# Side-chain changes in a minibinder against Clostridium ribosomal protein bL25

The starting design was a helical minibinder of 94 residues, modelled against an L25 domain-containing protein (large ribosomal subunit protein bL25) from Clostridium. All structures and binding effects described here were predicted by computation, and none was measured.

Target sequence: MLNANKRDVKIKCRKFRNNGKATGVINRKNGDNISISVKISDLDKFLAKHGDHSDLEINLEGEVINTSIIEVQRDLLVHNAININLREI

Starting design: SEEVLRIAEELIEVFKGKEPDLKKAYQLKLEAYKLLSSNARFAVAQRVEDELSDKEAERAIEFLRKYFGVSPKEIESMSFAELLNKVLNNPKNQ

Backbone model:
């Protein structure tokens, strides 16, 4: 399970990276999308253990959401995760 | 990496223009799709976001909505970098 926060989409993705966060989106069953941020260190540890094509339980500010990973983008030089696209199961 | 810088710089020029060049935008989108990896497309999108002012980004988002099939729902839930990345990963021009 990974802890995530809702994020303001007006804040540039670079600012989240500079604060050690990856950006992401949860595509909910009802068709709504939730913009999130997750600690890069936590996300990288999860992906190293489970892979990019696994299920991922998100704790979004106290709400637990079961998701599957659609796609991960990584930094071209360091290869840490910088963005994740999730679909609610 | 050299293609990432070139495509990003040319996209920045398109979006900073008073009237963005639609033909050039389509060309750059096709080039990004054909030449770049998924990670590199996101790097392009972030570099373009970094260089646009808030006003320029708002104008660019409306351009993406009008010509590249970005929906109002997506605009509400995604930053400019995420919207542009979605456009660059789509092989269609609509």
């Amino acid at each position: 399970m990974l802890n995530a926060n809702k994020r303001d989409v007006k804040i540039k993705c670079r600012k989240f990276r500079n604060n050690g966060k990856a950006t992401g989106v949860i595509n909910r069953k009802n068709g709504d999308n939730i913009s999130i941020s997750v600690k890069i260190s936590d996300l990288d540890k999860f992906l190293a253990k489970h892979g990019d094509h696994s299920d991922l339980e998100i704790n979004l500010e106290g709400e637990v959401i079961n998701t599957s990973i659609i796609e991960v983008q990584r930094d071209l030089l360091v290869h840490n995760a910088i963005n994740i696209n999730l679909r609610e199961i | 990496s050299e293609e990432v810088l070139r495509i990003a710089e040319e996209l920045i020029e398109v979006f900073k223009g008073k009237e963005p060049d639609l033909k050039k935008a389509y060309q750059l989108k096709l080039e990004a799709y054909k030449l770049l990896s998924s990670n590199a497309r996101f790097a392009v999108a972030q570099r373009v976001e970094d260089e646009l002012s808030d006003k320029e980004a708002e104008r660019a988002i409306e351009f993406l909505r009008k010509y590249f099939g970005v929906s109002p729902k997506e605009i509400e839930s995604m930053s400019f970098a995420e919207l542009l990345n979605k456009v660059l990963n789509n092989p269609k021009n609509q």

Binder helix 3 supplied much of the interface. Its Ser38, Asn39, Phe42 and Ala43 lay against target Glu71, Gln73, Arg74, Leu76, Ile82 and Asn83. Further along, binder Gln46, Glu49, Asp50 and the loop residue Leu52 met a basic target patch comprising Lys12, Cys13, Arg14 and Arg17. From helices 5 and 6, binder Lys73, Ser77 and Glu82 reached target Asp32, Ser35 and Arg7, respectively. Each design was built on the best one so far, called the reference.

## Design 1: Gly17Gln

The binder with Gly17Gln was predicted to bind about as avidly as the starting design. Neither residue made a lasting target contact from this loop position, and the change was dropped.

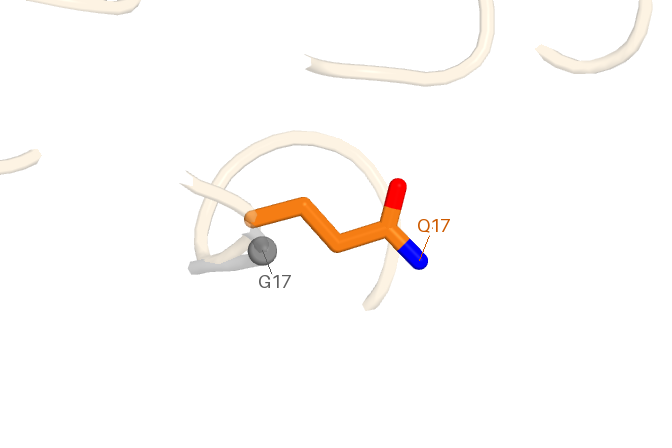
Gly17Gln, with the old side chain gray and the new one orange; target residues, otherwise blue, are too distant to appear. Throughout, dashed lines are the polar contacts of just the one model drawn; a bond that most other predictions lack is treated as absent in the text.

## Design 2: Gln46Glu

With the reference as the baseline, Gln46Glu raised predicted affinity. On helix 3, glutamine had hydrogen-bonded to target Arg17 and rested against it. Glutamate formed salt bridges with both target Arg14 and Arg17, also packing against Arg14 and bonding to its backbone, while binder Asp50 gained a backbone hydrogen bond to target Lys12. A negative charge probably suited this basic patch better than a neutral amide. This design became the reference.

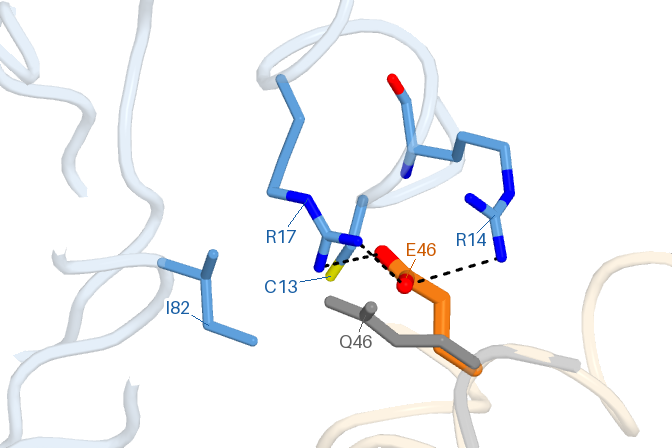
Gln46Glu beside target Cys13, Arg14, Arg17 and Ile82.

## Design 3: Glu76Gln

Glu76Gln made the modelled binding neither appreciably tighter nor looser. Both side chains only grazed target Val9 from helix 5, and the reference stood.

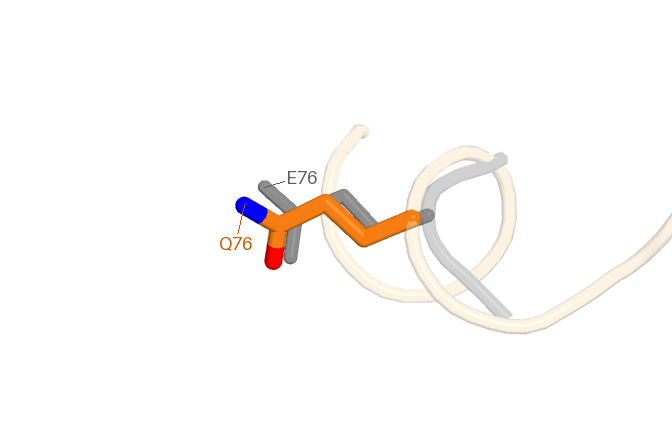
Glu76Gln, with no target residue near enough to draw.

## Design 4: Asp50Leu

The binder with Asp50Leu was expected to bind less avidly than the reference. Aspartate on helix 3 had provided a salt bridge to target Arg14 and a backbone hydrogen bond to target Lys12, whereas leucine merely brushed Lys12. Binder Glu46 also lost its packing and hydrogen bond with Arg14. Removing a charge partner from the basic patch was the likely cost, and aspartate was retained.

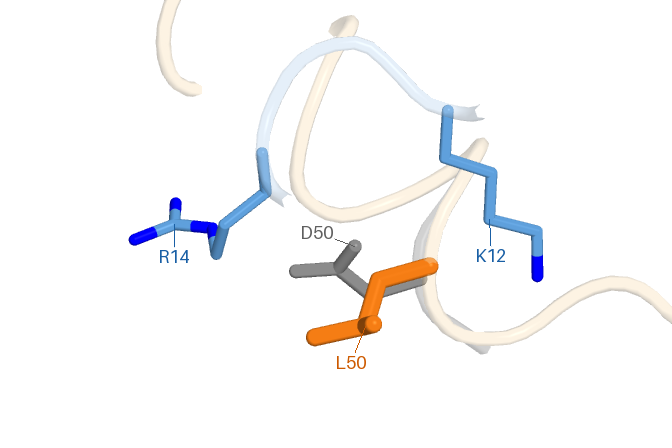
Asp50Leu beside target Lys12 and Arg14.

## Design 5: Ala40Met

Ala40Met kept computed affinity near the baseline. The longer side chain on helix 3 packed against target Leu76, which alanine had scarcely reached. This added hydrophobic contact brought no evident benefit and was not kept.

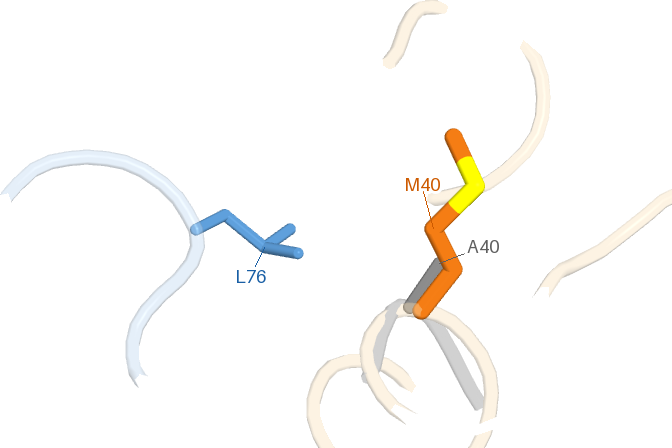
Ala40Met beside target Leu76.

## Design 6: Asn39His, Glu46Met and Asn89Met

Together, Asn39His, Glu46Met and Asn89Met made a far looser binder in the predictions. In the reference, binder Asn39 engaged target Gln73 and Arg74, Glu46 paired with target Arg14 and Arg17, and Asn89 on helix 6 skimmed target Glu71. The variant could not be placed reliably and was discarded. Losing the charge at position 46 may have contributed, but the changes were not separated.

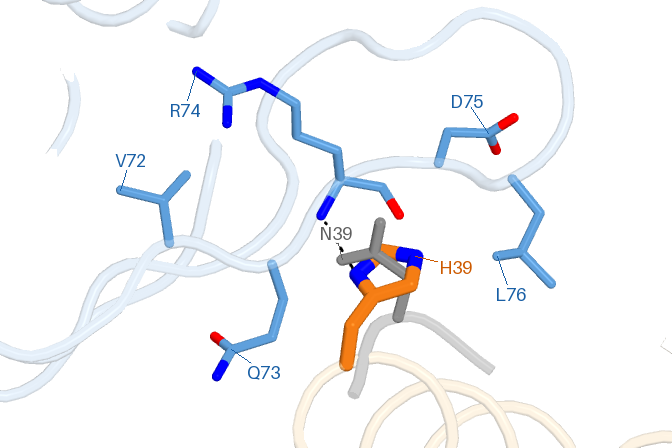
Asn39His beside target residues Val72 to Leu76.

## Design 7: Glu82Arg

The binder with Glu82Arg was predicted to bind far less avidly than the reference. Glutamate on helix 6 had formed a salt bridge with target Arg7 and touched target Cys13. Arginine instead lay against target Val25, and binder Glu46 lost its packing and hydrogen bond with target Arg14. The reversal plausibly replaced attraction to Arg7 with repulsion. Glutamate stayed.

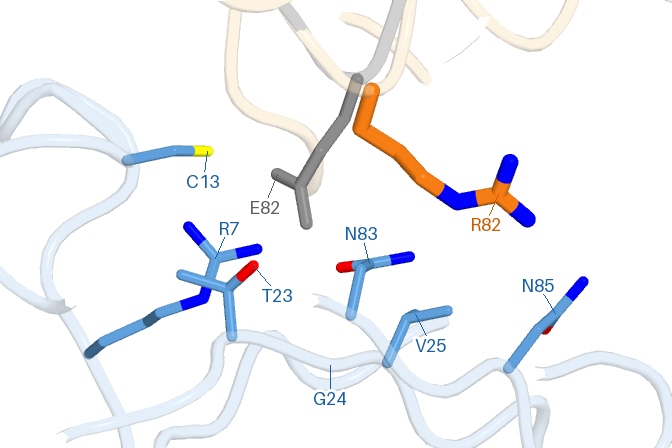
Glu82Arg among target residues including Arg7, Cys13 and Val25.

## Design 8: Ser38Ile, Asn39Glu and Phe42Tyr

Ser38Ile, Asn39Glu and Phe42Tyr, all on helix 3, left predicted affinity near the baseline. Ile38 gave up hydrogen bonds to target Glu71 and Gln73, Glu39 exchanged target Gln73 and Arg74 for Leu76, and Tyr42 preserved the packing of phenylalanine. Binder Ser77 and Glu82 gained hydrogen bonds to target Asn33 and Asn83, respectively, while binder Glu46 lost its hydrogen bond to target Arg14. Gains and losses may have cancelled, and the reference was unchanged.

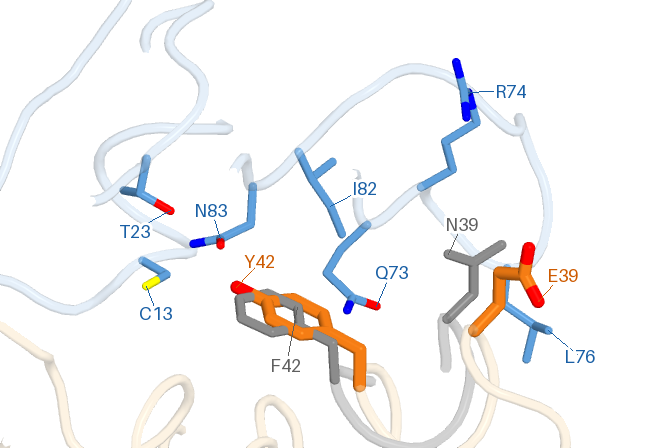
Phe42Tyr and Asn39Glu near target Gln73, Arg74, Leu76, Ile82 and Asn83.

## Design 9: Glu49Met

Glu49Met made the modelled binding far looser and was rejected. On helix 3, glutamate had lain against target Lys12, bonded to it through the binder backbone, and hydrogen-bonded to the backbone of target Cys13. Methionine lacks the carboxylate that may have anchored this arrangement, although no dependable pose emerged to confirm that.

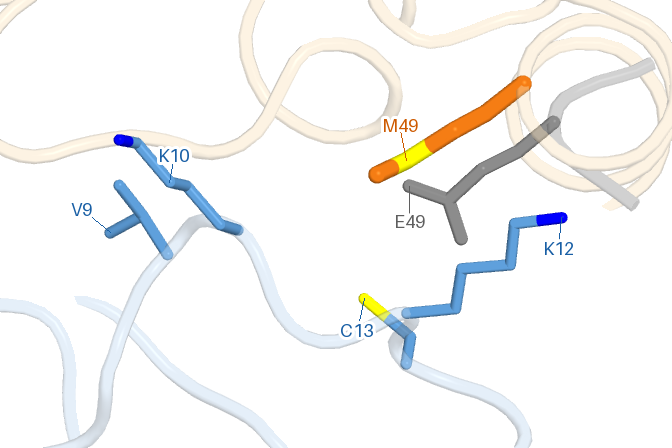
Glu49Met beside target Val9, Lys10, Lys12 and Cys13.

## Design 10: Ser77Leu

The binder with Ser77Leu was expected to bind less avidly than the reference. Both residues, on helix 5, packed against target Asn33 and made a backbone hydrogen bond to target Ser35, so the contacts did not explain the decline. Serine was retained.

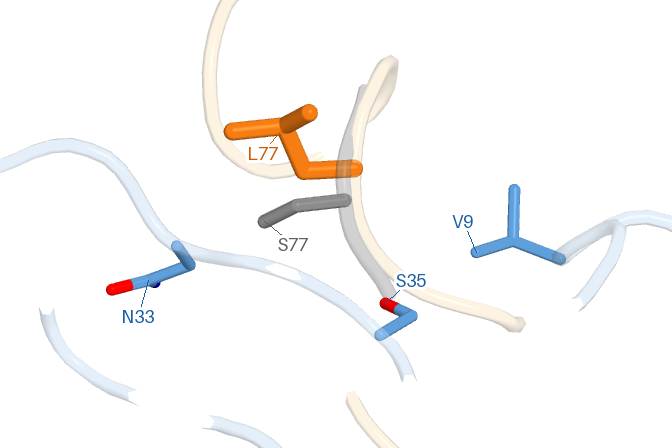
Ser77Leu beside target Val9, Asn33 and Ser35.

## Design 11: Phe42Gln

Against the reference, Phe42Gln raised computed affinity. Glutamine on helix 3 met the same target residues as phenylalanine, namely Gln73, Ile82 and Asn83, while binder Glu46 lost its contacts with target Arg14. An amide may have suited this partly polar surface, but no new contact accounted for the gain. This design became the reference.

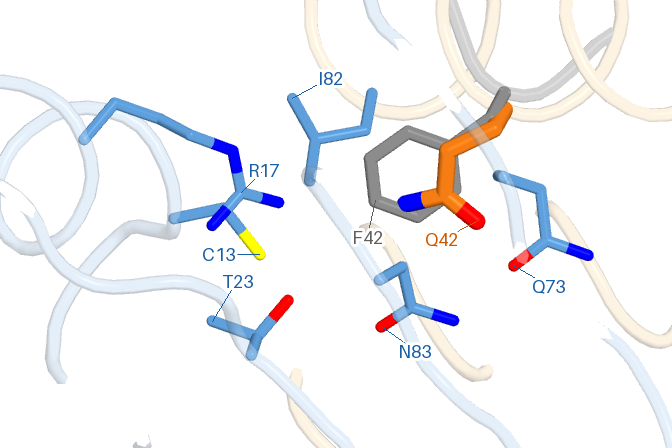
Phe42Gln among target residues including Gln73, Ile82 and Asn83.

## Design 12: Glu74Asp

Glu74Asp made predicted binding neither clearly tighter nor looser. Aspartate on helix 5 hydrogen-bonded to target Asn33, where glutamate had lacked a stable partner, but binder Lys73 stopped packing against target Asp32. The effects may have offset each other, and the reference stood.

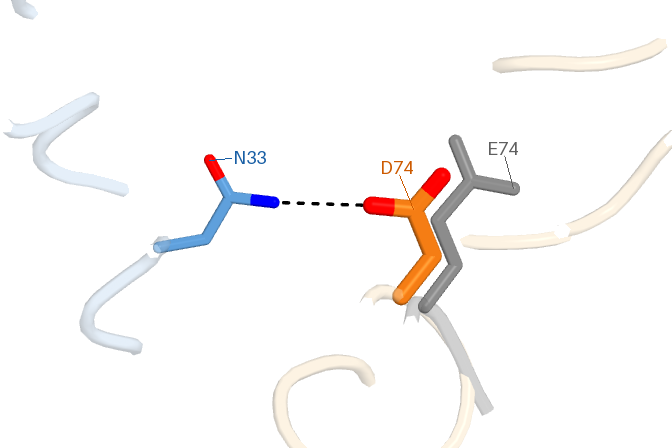
Glu74Asp beside target Asn33.

## Design 13: Asn89Ser

The binder with Asn89Ser was predicted to bind about as avidly as the reference, which it did not replace. Neither side chain consistently reached the target from helix 6.

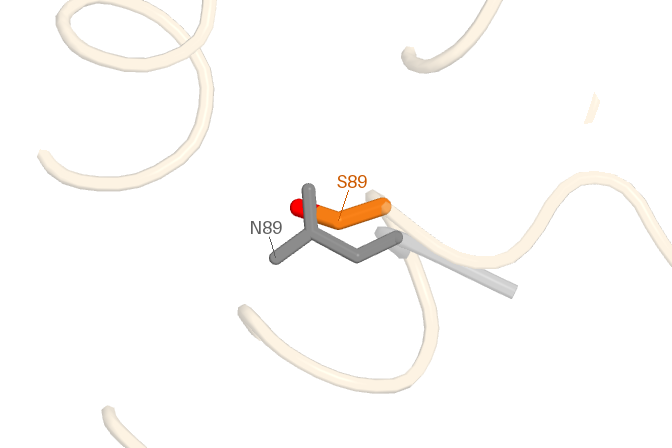
Asn89Ser, with no target residue near enough to draw.

## Design 14: Lys18Glu, Glu74Asp and Asn89Ser

In combination, Lys18Glu, Glu74Asp and Asn89Ser lifted predicted affinity above the baseline. Binder Asp74 and Ser77 both gained hydrogen bonds to target Asn33, while binder Ser79 lost its packing against target Val9. Loop position 18 and helix 6 position 89 had no persistent target contact before or after. Since the other two changes had been neutral individually, Lys18Glu may have helped through overall charge, but it was never tested alone and the effect could have required the combination. All three entered the reference.

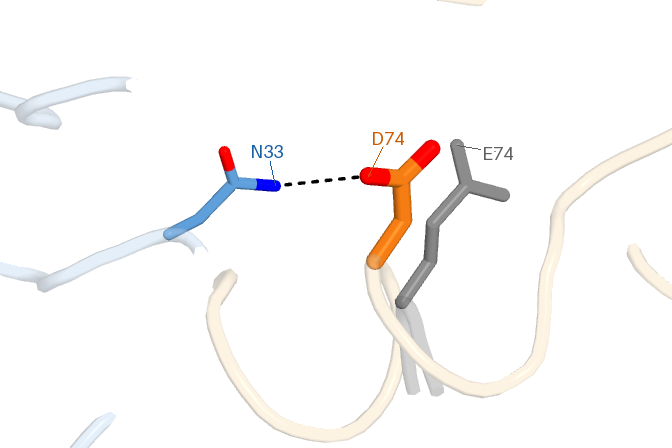
Glu74Asp in the combined design, beside target Asn33.

## Design 15: Leu52Gln, Met78Tyr and Glu82Trp

Leu52Gln, Met78Tyr and Glu82Trp made the computed binding far looser. In the binder's loops, Leu52 had made a backbone hydrogen bond to target Lys12, and Met78 had lightly touched target Val9, Val25, Asn33 and Ser35. Tryptophan could not reproduce the salt bridge from binder Glu82 to target Arg7. That loss and the added bulk were plausible causes, but the variant had no reliable placement, and no change could be singled out. None was kept.

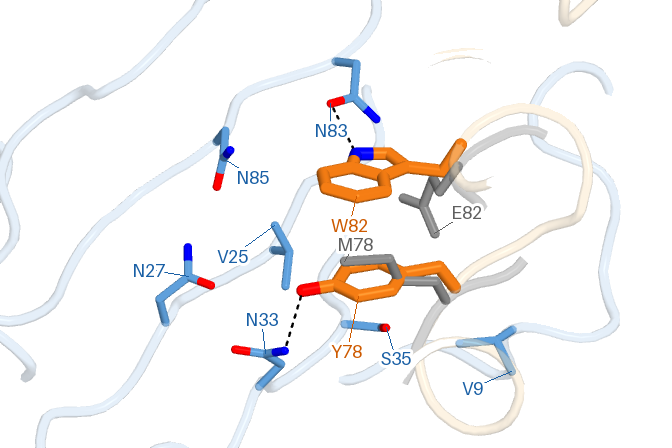
Glu82Trp and Met78Tyr near target Val9, Val25, Asn33, Ser35 and Asn83.

## Design 16: Ala43Leu, Asp50Gly and Glu82Gln

The binder with Ala43Leu, Asp50Gly and Glu82Gln was expected to bind far less avidly than the reference. The changes enlarged a side chain resting on target Leu76 and removed the acids paired with target Arg14 and Arg7. Glycine may also have destabilized helix 3. Because the pose was uncertain, these explanations remained tentative, and the variant was set aside.

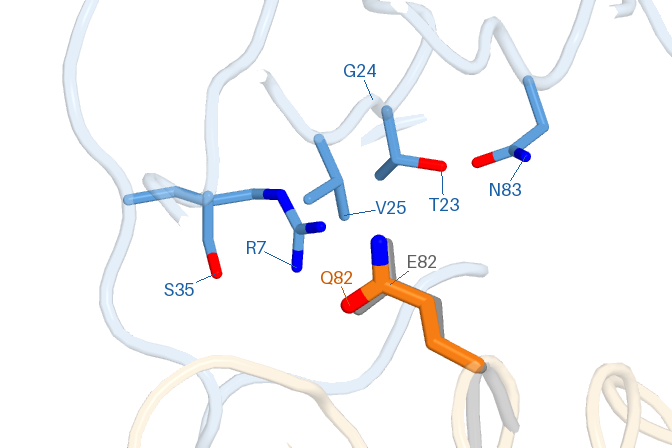
Glu82Gln, laid onto the reference pose, near target Arg7, Val25, Ser35 and Asn83.

## The accumulated changes

Design 14 was the best overall, carrying Lys18Glu, Phe42Gln, Gln46Glu, Glu74Asp and Asn89Ser. Its predicted binding was far better than that of the starting design, and its interface was modelled with confidence.

Final design: SEEVLRIAEELIEVFKGEEPDLKKAYQLKLEAYKLLSSNARQAVAERVEDELSDKEAERAIEFLRKYFGVSPKDIESMSFAELLNKVLSNPKNQ

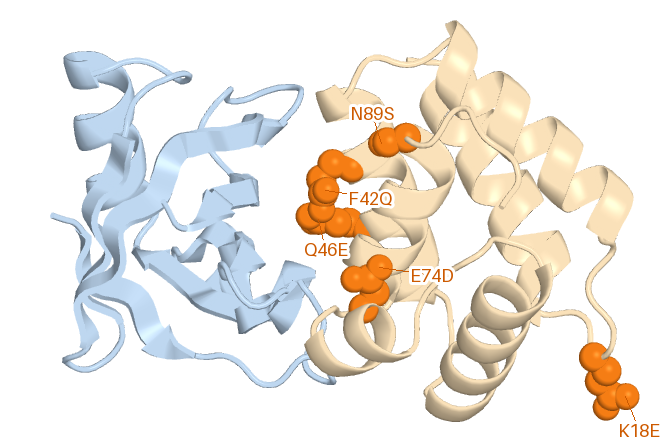
The final complex, with the target pale blue, the binder pale orange and side chains that differ from the start as orange spheres.

The predictions favored acidic binder residues facing the target's basic surface: Glu46 at Arg17, Asp50 at Arg14, Glu82 at Arg7, and Glu49 at Lys12 and Cys13. They also preferred glutamine to phenylalanine at binder position 42, and serine to leucine at 77. Binder Ser38, Asn39, Ala43, Leu52, Lys73 and Asp74 completed the interface, although none was individually shown to be necessary. Extra hydrophobic packing from position 40 offered no clear gain. Above all, the predictions favored keeping the carboxylates at 46, 49, 50 and 82, and avoiding neutral, hydrophobic or positively charged replacements there.